# Substitutions in a nanobody against a four-helix bundle protein

The target was a four-helix bundle protein from Flavobacteriales.

Target sequence: MSFIKSHQKLEVWIKSMELAVELYNVTESFPVKEQYSSVSQLRRAGSSIPSNISEGAARDSNKEYIRFLYIALGSCAEVDTQVQLCQRVGLIPKGIGDDLVQKIDEVYRILNGLIRYRKSLLEEKEKRRK

Starting nanobody, numbered sequentially along the chain: EVQLVESGGGVVQPGGSLRLSCAASGFTISDYYLYWYRQAAGIERELIASISRKGIPNYVDSVKGRFTISRDNSENTMYLQMNSLRAEDTGLYYCAAEALIGGRAKSYWGQGTLVTVSS

The predicted pose of the binder on its target:
């Protein structure tokens, strides 16, 4: 039994992992011709969200943590765009797409909240140094 | 012939409960994602609850803690238990089943069952 690392307790990491798993499940049924396009793009962007949260949390500076959270936010936006594209071309039907968008929106909101919180800590620290 | 048929709608007082059923015929639900949508007068249909093929549910904030989606693959039926009903829950409730089969999206929708929450 391994120790639970600090990023694994974060709500945003947990939710982003759940989203990434769902993207794998949904894309499993995509046509074979999409394997190296839509499937790979969605899975890469989806896994990047929790990966960048993890990397940011492992850094020893708040400035670096914020930088990695913004990278995760960008990956979240990429997933949103790719899901909407897949809906428009008929790879993802309405219900599956609506459900994914709700999960993406949740992760996006939690990420933005964490970024705002970490920015406020950085600003307070810099004011004290002046 | 493929059908989804909702039942269990009706008139109920605020704070009351209803259980909606969605019975499938002409296909088996086991490989399908299942959904409940709600449509109030003058508003676009909204997704309110989902349940994955493995039984993992998801809800919109407005119904979390009050509504429970479930599936019974052996009865080929999905359910929505609605508790603590409010006037804003009034609307036409649709079930849907969706899957990607052979790389092609399949979507089936019911006709809807009316839920009215009024005193």
């Amino acid at each position: 039994m391994s120790f639970i690392k600090s990023h694994q307790k974060l709500e945003v990491w947990i939710k982003s992992m759940e989203l990434a798993v769902e993207l794998y499940n949904v894309t499993e049924s995509f046509p074979v011709k999409e394997q190296y396009s839509s499937v790979s793009q969605l899975r890469r962007a989806g896994s990047s969200i929790p990966s960048n949260i993890s990397e940011g949390a492992a850094r020893d500076s708040n400035k670096e943590y914020i930088r990695f959270l913004y990278i995760a936010l960008g990956s979240c936006a990429e997933v949103d765009t790719q899901v909407q594209l897949c809906q428009r071309v008929g790879l993802i039907p309405k219900g599956i797409g609506d459900d994914l968008v709700q999960k993406i929106d949740e992760v996006y909101r939690i990420l933005n909240g964490l970024i705002r919180y970490r920015k406020s800590l950085l600003e307070e620290k810099e004011k004290r140094r002046k | 012939e493929v059908q989804l048929v909702e039942s269990g709608g009706g008139v109920v007082q605020p704070g009351g409960s209803l259980r909606l059923s969605c019975a499938a015929s002409g296909f088996t639900i086991s490989d399908y994602y299942l959904y409940w949508y709600r449509q109030a007068a003058g508003i676009e249909r909204e997704l309110i609850a989902s349940i994955s093929r493995k039984g993992i549910p998801n809800y919109v904030d407005s119904v979390k803690g009050r509504f429970t989606i479930s599936r019974d693959n052996s009865e080929n039926t999905m359910y929505l238990q609605m508790n603590s009903l409010r006037a804003e829950d009034t609307g036409l409730y649709y079930c849907a089943a969706e899957a990607l089969i052979g790389g092609r999206a399949k979507s089936y929708w019911g006709q809807g069952t009316l839920v009215t929450v009024s005193s």

All structures here were computed, and the binding outcomes are predictions drawn from those models rather than measurements.

## Design 1: Leu100 to Trp

In predicted binding, the Leu100 to Trp variant was improved. In the binder's CDR3 loop, leucine had rested against target Ser29, Phe30 and Pro93. Tryptophan kept these contacts, reached target Val26 and Ile96, and hydrogen-bonded to the Leu91 backbone. Its broad ring, which carries an NH donor, probably suited this largely nonpolar patch. This design became the running best.

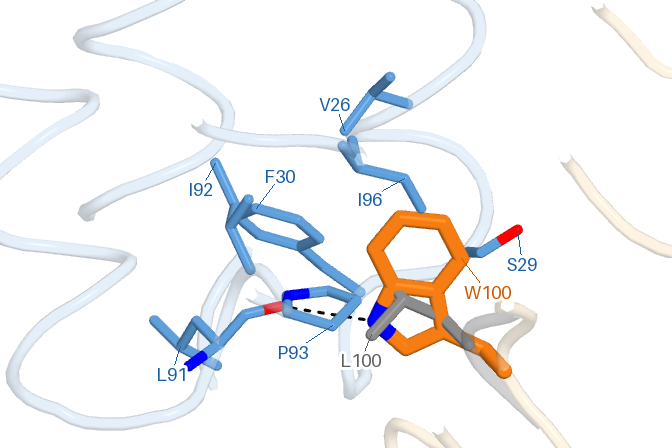
Leu100 to Trp beside target Val26, Phe30, Leu91 and Pro93, with the old side chain gray, the new one orange and target residues blue. Dashes in these pictures mark polar contacts in a single prediction; only those that persist from model to model count as bonds in the text.

## Design 2: Tyr35 to Phe, Asn58 to Leu

Where Tyr35 to Phe and Asn58 to Leu were made, predicted affinity climbed. In CDR1, Phe35 stayed against target Gly95 and Ile96 but lost the Asp99 contact and a hydrogen bond to the Ile96 backbone. In CDR2, Leu58 gave up a hydrogen bond to target Asp99 and lay against Gln102 as well as Lys103. Nonpolar packing may have outweighed the lost bonds, though neither substitution was tested alone. Both were carried forward.

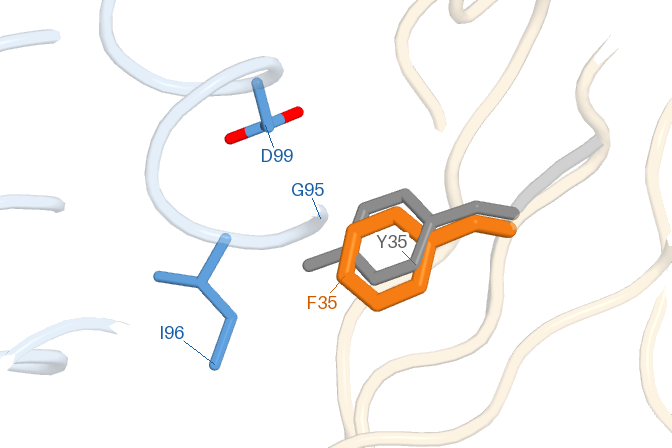
Tyr35 to Phe beside target Gly95, Ile96 and Asp99.

## Design 3: Ser50 to Lys, Glu98 to Tyr, Gly103 to Leu

With Ser50 to Lys, Glu98 to Tyr and Gly103 to Leu in place, the binder was predicted to fall far below the running best. No reliable pose emerged. Binder Ser50 had hydrogen-bonded to target Asp99, and Glu98, in CDR3, to the backbone of target Lys94, Gly95 and Ile96. Losing those anchors may explain the result.

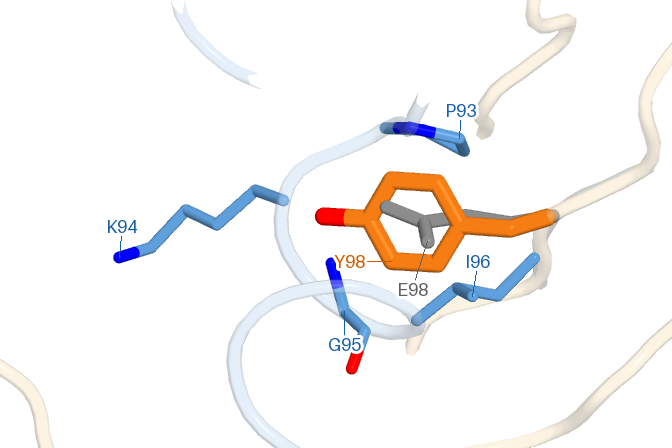
Glu98 to Tyr, laid onto the earlier pose, beside target Pro93 through Ile96.

## Design 4: Phe35 to Tyr, Glu98 to Lys

Modeled here were Phe35 to Tyr and Glu98 to Lys, which appeared to impair binding severely. The binder adopted another pose, with Lys98 forming a salt bridge to target Glu28 and Tyr35 hydrogen-bonding to target Asn25. Since Tyr35 had fitted the original site, the charge reversal was the likelier cause.

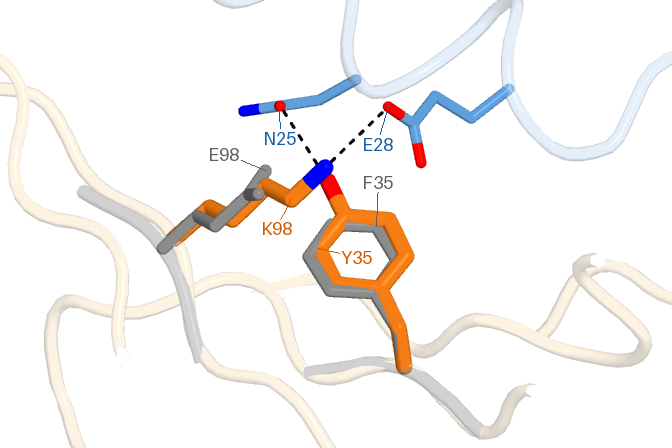
Glu98 to Lys and Phe35 to Tyr near target Asn25 and Glu28, with the old binder laid onto the new pose.

## Design 5: Leu58 to Gln, Glu98 to Lys, Trp100 to Leu

In computed binding, the variant with Leu58 to Gln, Glu98 to Lys and Trp100 to Leu was greatly impaired. The pose changed again: Lys98 paired with target Glu28, Leu100 moved to target Met17 and Glu18, and Gln58 occupied much of tryptophan's former patch. These new contacts evidently could not replace the old arrangement.

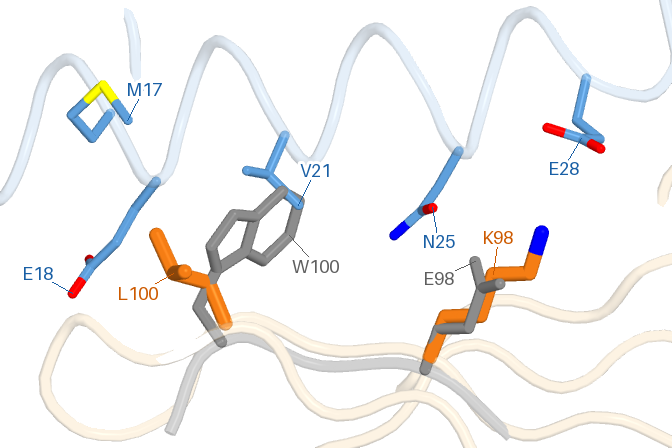
Trp100 to Leu and Glu98 to Lys near target Met17, Glu18 and Glu28, with the old binder laid onto the new pose.

## Design 6: Gly103 to Phe, Ala105 to Tyr

Where Gly103 to Phe and Ala105 to Tyr were made in CDR3, expected affinity slipped. Phe103 found no lasting partner, while Tyr105 kept target Pro93 and added Gly90. Among other shifts, binder Trp100 gained target Leu91 packing but lost Val26, and binder Glu98 lost its bond to target Lys94. The added bulk may have unsettled the loop.

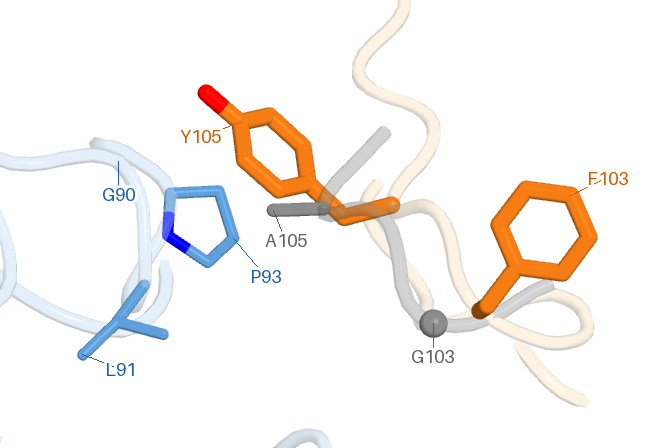
Ala105 to Tyr and Gly103 to Phe with target Gly90, Leu91 and Pro93.

## Design 7: Arg53 to Gly, Trp100 to Leu

With Arg53 to Gly and Trp100 to Leu in place, the modeled binder underperformed the running best. Arg53, in CDR2, had only grazed target Asn25 and Ser29. Leu100 lost tryptophan's contact with target Ile96 and its bond to the Leu91 backbone, probably undoing the first design's gain.

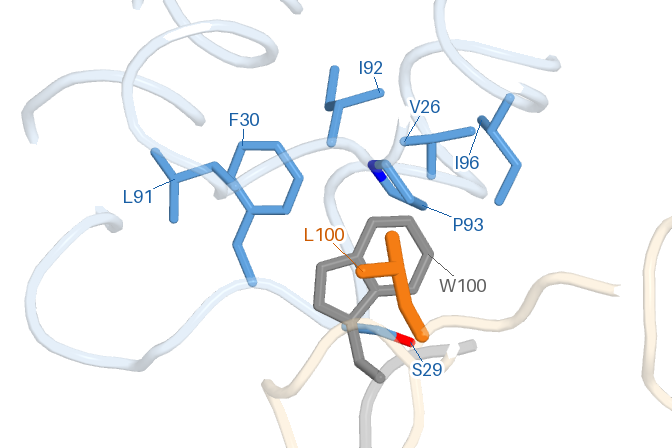
Trp100 to Leu beside target Val26, Leu91, Pro93 and Ile96.

## Design 8: Phe35 to Asn, Gly103 to Leu, Ala105 to Leu

This model combined Phe35 to Asn, Gly103 to Leu and Ala105 to Leu, which appeared to weaken binding sharply. The binder could not be placed with confidence. Small, polar asparagine may have covered target Gly95 and Ile96 poorly, but the substitutions' effects could not be separated.

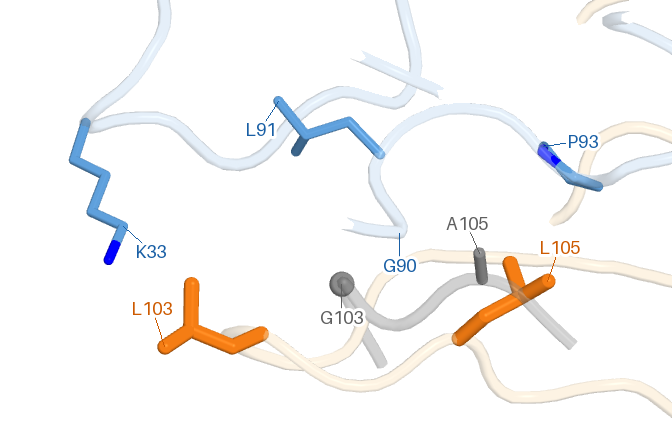
Ala105 to Leu and Gly103 to Leu with target Lys33, Gly90, Leu91 and Pro93.

## Design 9: Leu58 to Glu, Trp100 to Phe

Binding-wise, the variant with Leu58 to Glu and Trp100 to Phe was predicted to be impaired. Phe100 retained tryptophan's packing partners but had no donor for the target's Leu91 backbone. Glu58 only brushed target Asp99 and Lys103, perhaps repelled by the aspartate. Either change could have contributed.

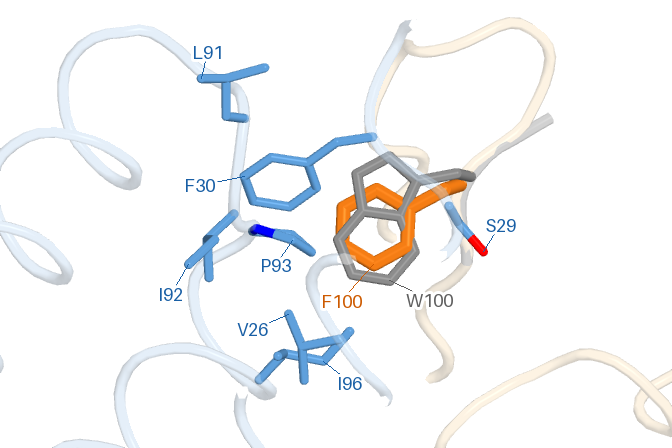
Trp100 to Phe beside target Phe30, Leu91, Pro93 and Ile96.

## Design 10: Tyr33 to Ile, Phe35 to Ser, Gly103 to Met

Where Tyr33 to Ile, Phe35 to Ser and Gly103 to Met were made, predicted affinity dropped steeply. There was no dependable pose to inspect. Both CDR1 rings had leaned on target Ile96, so removing them together plausibly left it poorly covered.

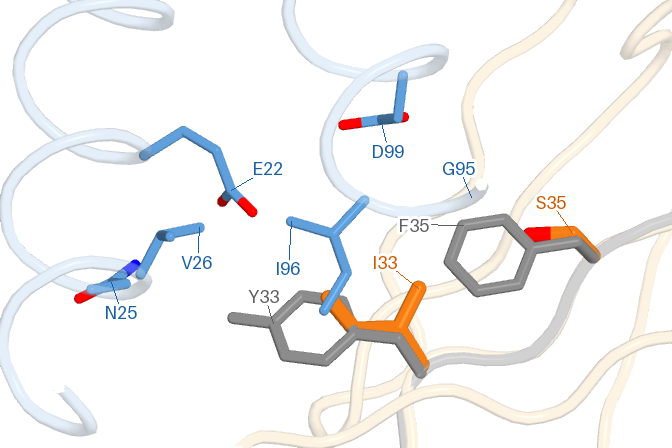
Tyr33 to Ile and Phe35 to Ser, laid onto the earlier pose, near target Val26, Gly95 and Ile96.

## Design 11: Tyr33 to His, Glu98 to Lys, Ile101 to Arg

With Tyr33 to His, Glu98 to Lys and Ile101 to Arg in place, the binder was expected to trail the running best by far. Its placement was uncertain. Binder Ile101 had made no steady contact, and lysine cannot accept glutamate's hydrogen bonds from the target backbone, making position 98 the main suspect.

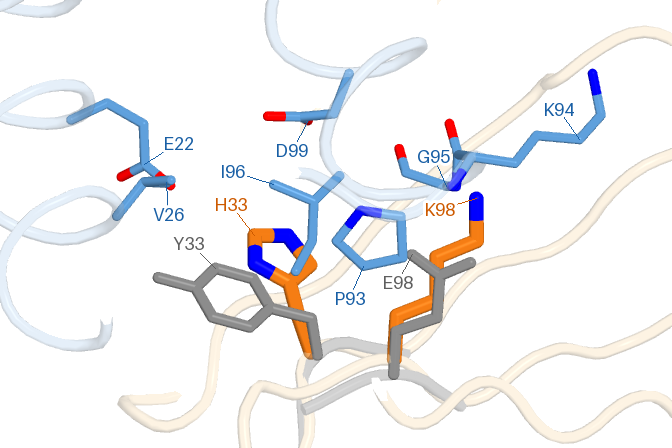
Glu98 to Lys and Tyr33 to His, laid onto the earlier pose, near target Val26 and Pro93 through Ile96.

## Design 12: Phe35 to Ile, Arg53 to His, Ser107 to Ala

Modeled in this case were Phe35 to Ile, Arg53 to His and Ser107 to Ala, which appeared to impair binding greatly. Ile35 touched target Gly95 but no longer Ile96, and light contacts from binder positions 53 and 107 vanished. Binder Tyr37 and Trp109 also lost packing against target Lys94. A branched side chain may have been a poor replacement for a flat ring.

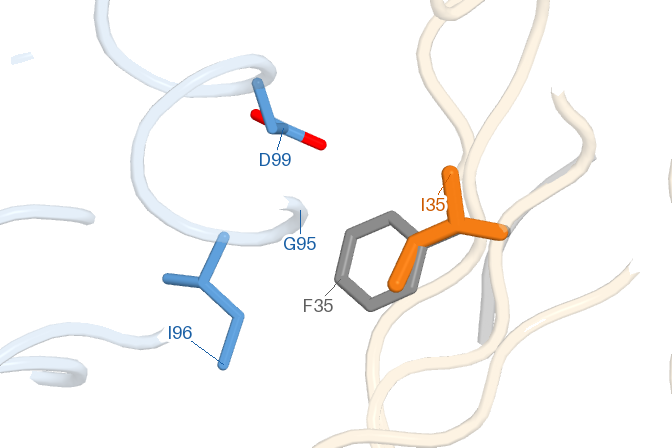
Phe35 to Ile beside target Gly95, Ile96 and Asp99.

## Design 13: Tyr33 to Trp, Leu58 to Gln

In predicted binding, the variant with Tyr33 to Trp and Leu58 to Gln was essentially unchanged. Trp33 kept target Ile96, reached Val26 and hydrogen-bonded to Glu22. Gln58 bonded to target Asp99 and Lys103 but left Gln102. New hydrogen bonds must repay the cost of displacing water, which may explain the lack of gain. Neither substitution was kept.

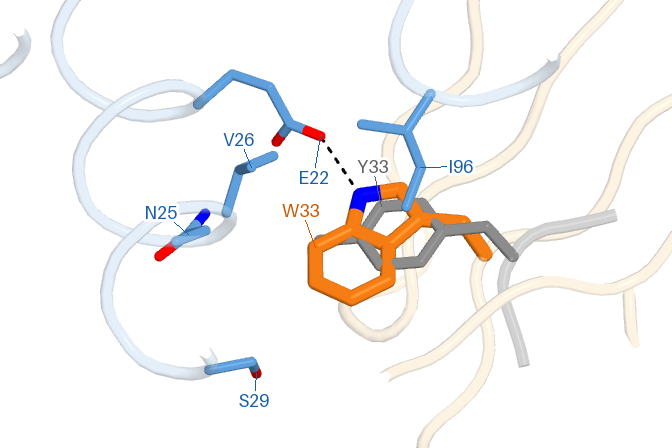
Tyr33 to Trp beside target Glu22, Val26 and Ile96.

## Design 14: Tyr33 to Gln, Ala99 to Gly, Lys106 to Ile

Where Tyr33 to Gln, Ala99 to Gly and Lys106 to Ile were made, computed affinity rose. Gln33 preserved the contact with target Ile96. In CDR3, Gly99 newly grazed target Pro93 and Ile96, and Ile106 grazed Pro93. Meanwhile binder Glu98 lost its bond to target Lys94, and binder Tyr37 its packing against target Asp98. The contacts did not explain the gain. All three substitutions entered the running best.

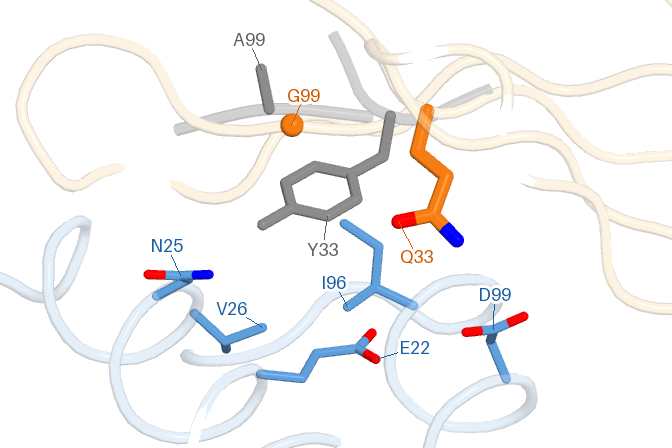
Tyr33 to Gln and Ala99 to Gly with target Glu22, Val26 and Ile96.

## Design 15: Glu98 to Thr

With Glu98 to Thr in place, the binder was predicted to underperform the running best by a wide margin. No trustworthy pose remained. Short, neutral threonine probably could not reproduce the carboxylate's bonds to the backbone of target Gly95 and Ile96. This single substitution isolated the importance of binder Glu98.

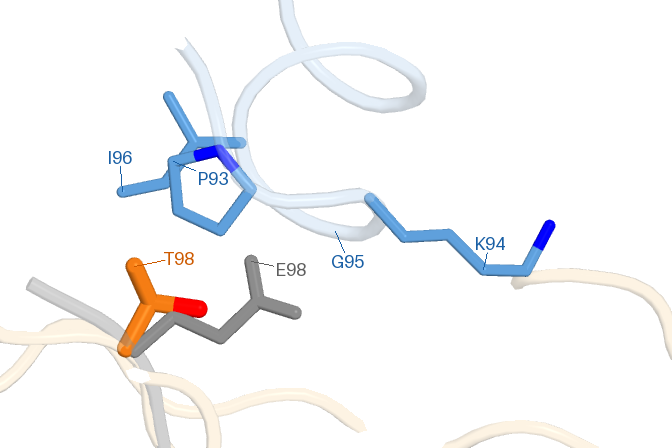
Glu98 to Thr, laid onto the earlier pose, beside target Pro93 through Ile96.

## Design 16: Gln33 to Val, Leu58 to Ile, Glu98 to Gln

This model carried Gln33 to Val, Leu58 to Ile and Glu98 to Gln, which appeared to damage binding severely. The pose was again unresolved. Glutamine has glutamate's length without its charge, suggesting that the target backbone favored a carboxylate, although the other substitutions may share the blame.

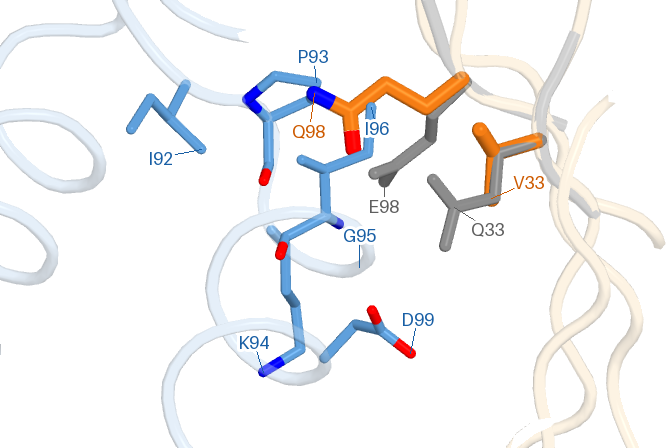
Glu98 to Gln and Gln33 to Val, laid onto the earlier pose, near target Ile92 through Ile96.

## The overall best design

Design 14 was the best, with a confidently modeled interface and far better predicted binding than the start. It carried Tyr33 to Gln, Tyr35 to Phe, Asn58 to Leu, Ala99 to Gly, Leu100 to Trp and Lys106 to Ile.

Final sequence: EVQLVESGGGVVQPGGSLRLSCAASGFTISDYQLFWYRQAAGIERELIASISRKGIPLYVDSVKGRFTISRDNSENTMYLQMNSLRAEDTGLYYCAAEGWIGGRAISYWGQGTLVTVSS

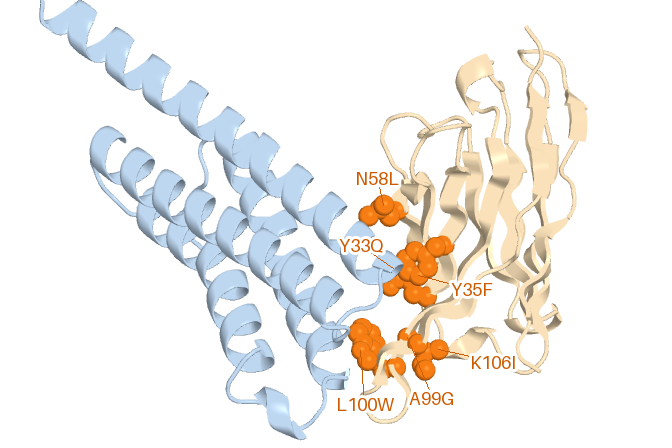
The final complex, with the target pale blue, the binder pale orange and side chains that differ from the start as orange spheres.

## What this target wants from a binder

The predictions favored a grip centered on target Pro93 through Ile96. On the binder, this meant glutamate at 98 to accept backbone hydrogen bonds, tryptophan at 100 to cover the nonpolar patch and bond to target Leu91, and probably an aromatic ring at 35. Binder Tyr37, Leu47, Ser50, Leu58 and Val60 supported it along the target helix from Lys94 to Lys103. Binder position 33 accommodated glutamine, tyrosine or tryptophan, and 58 leucine or glutamine.

The predictions disfavored every replacement tried for binder Glu98, and smaller residues at 100. On the weaker evidence of combined substitutions, they also argued against nonaromatic residues at 35, negative charge at 58, and added bulk at 103 and 105.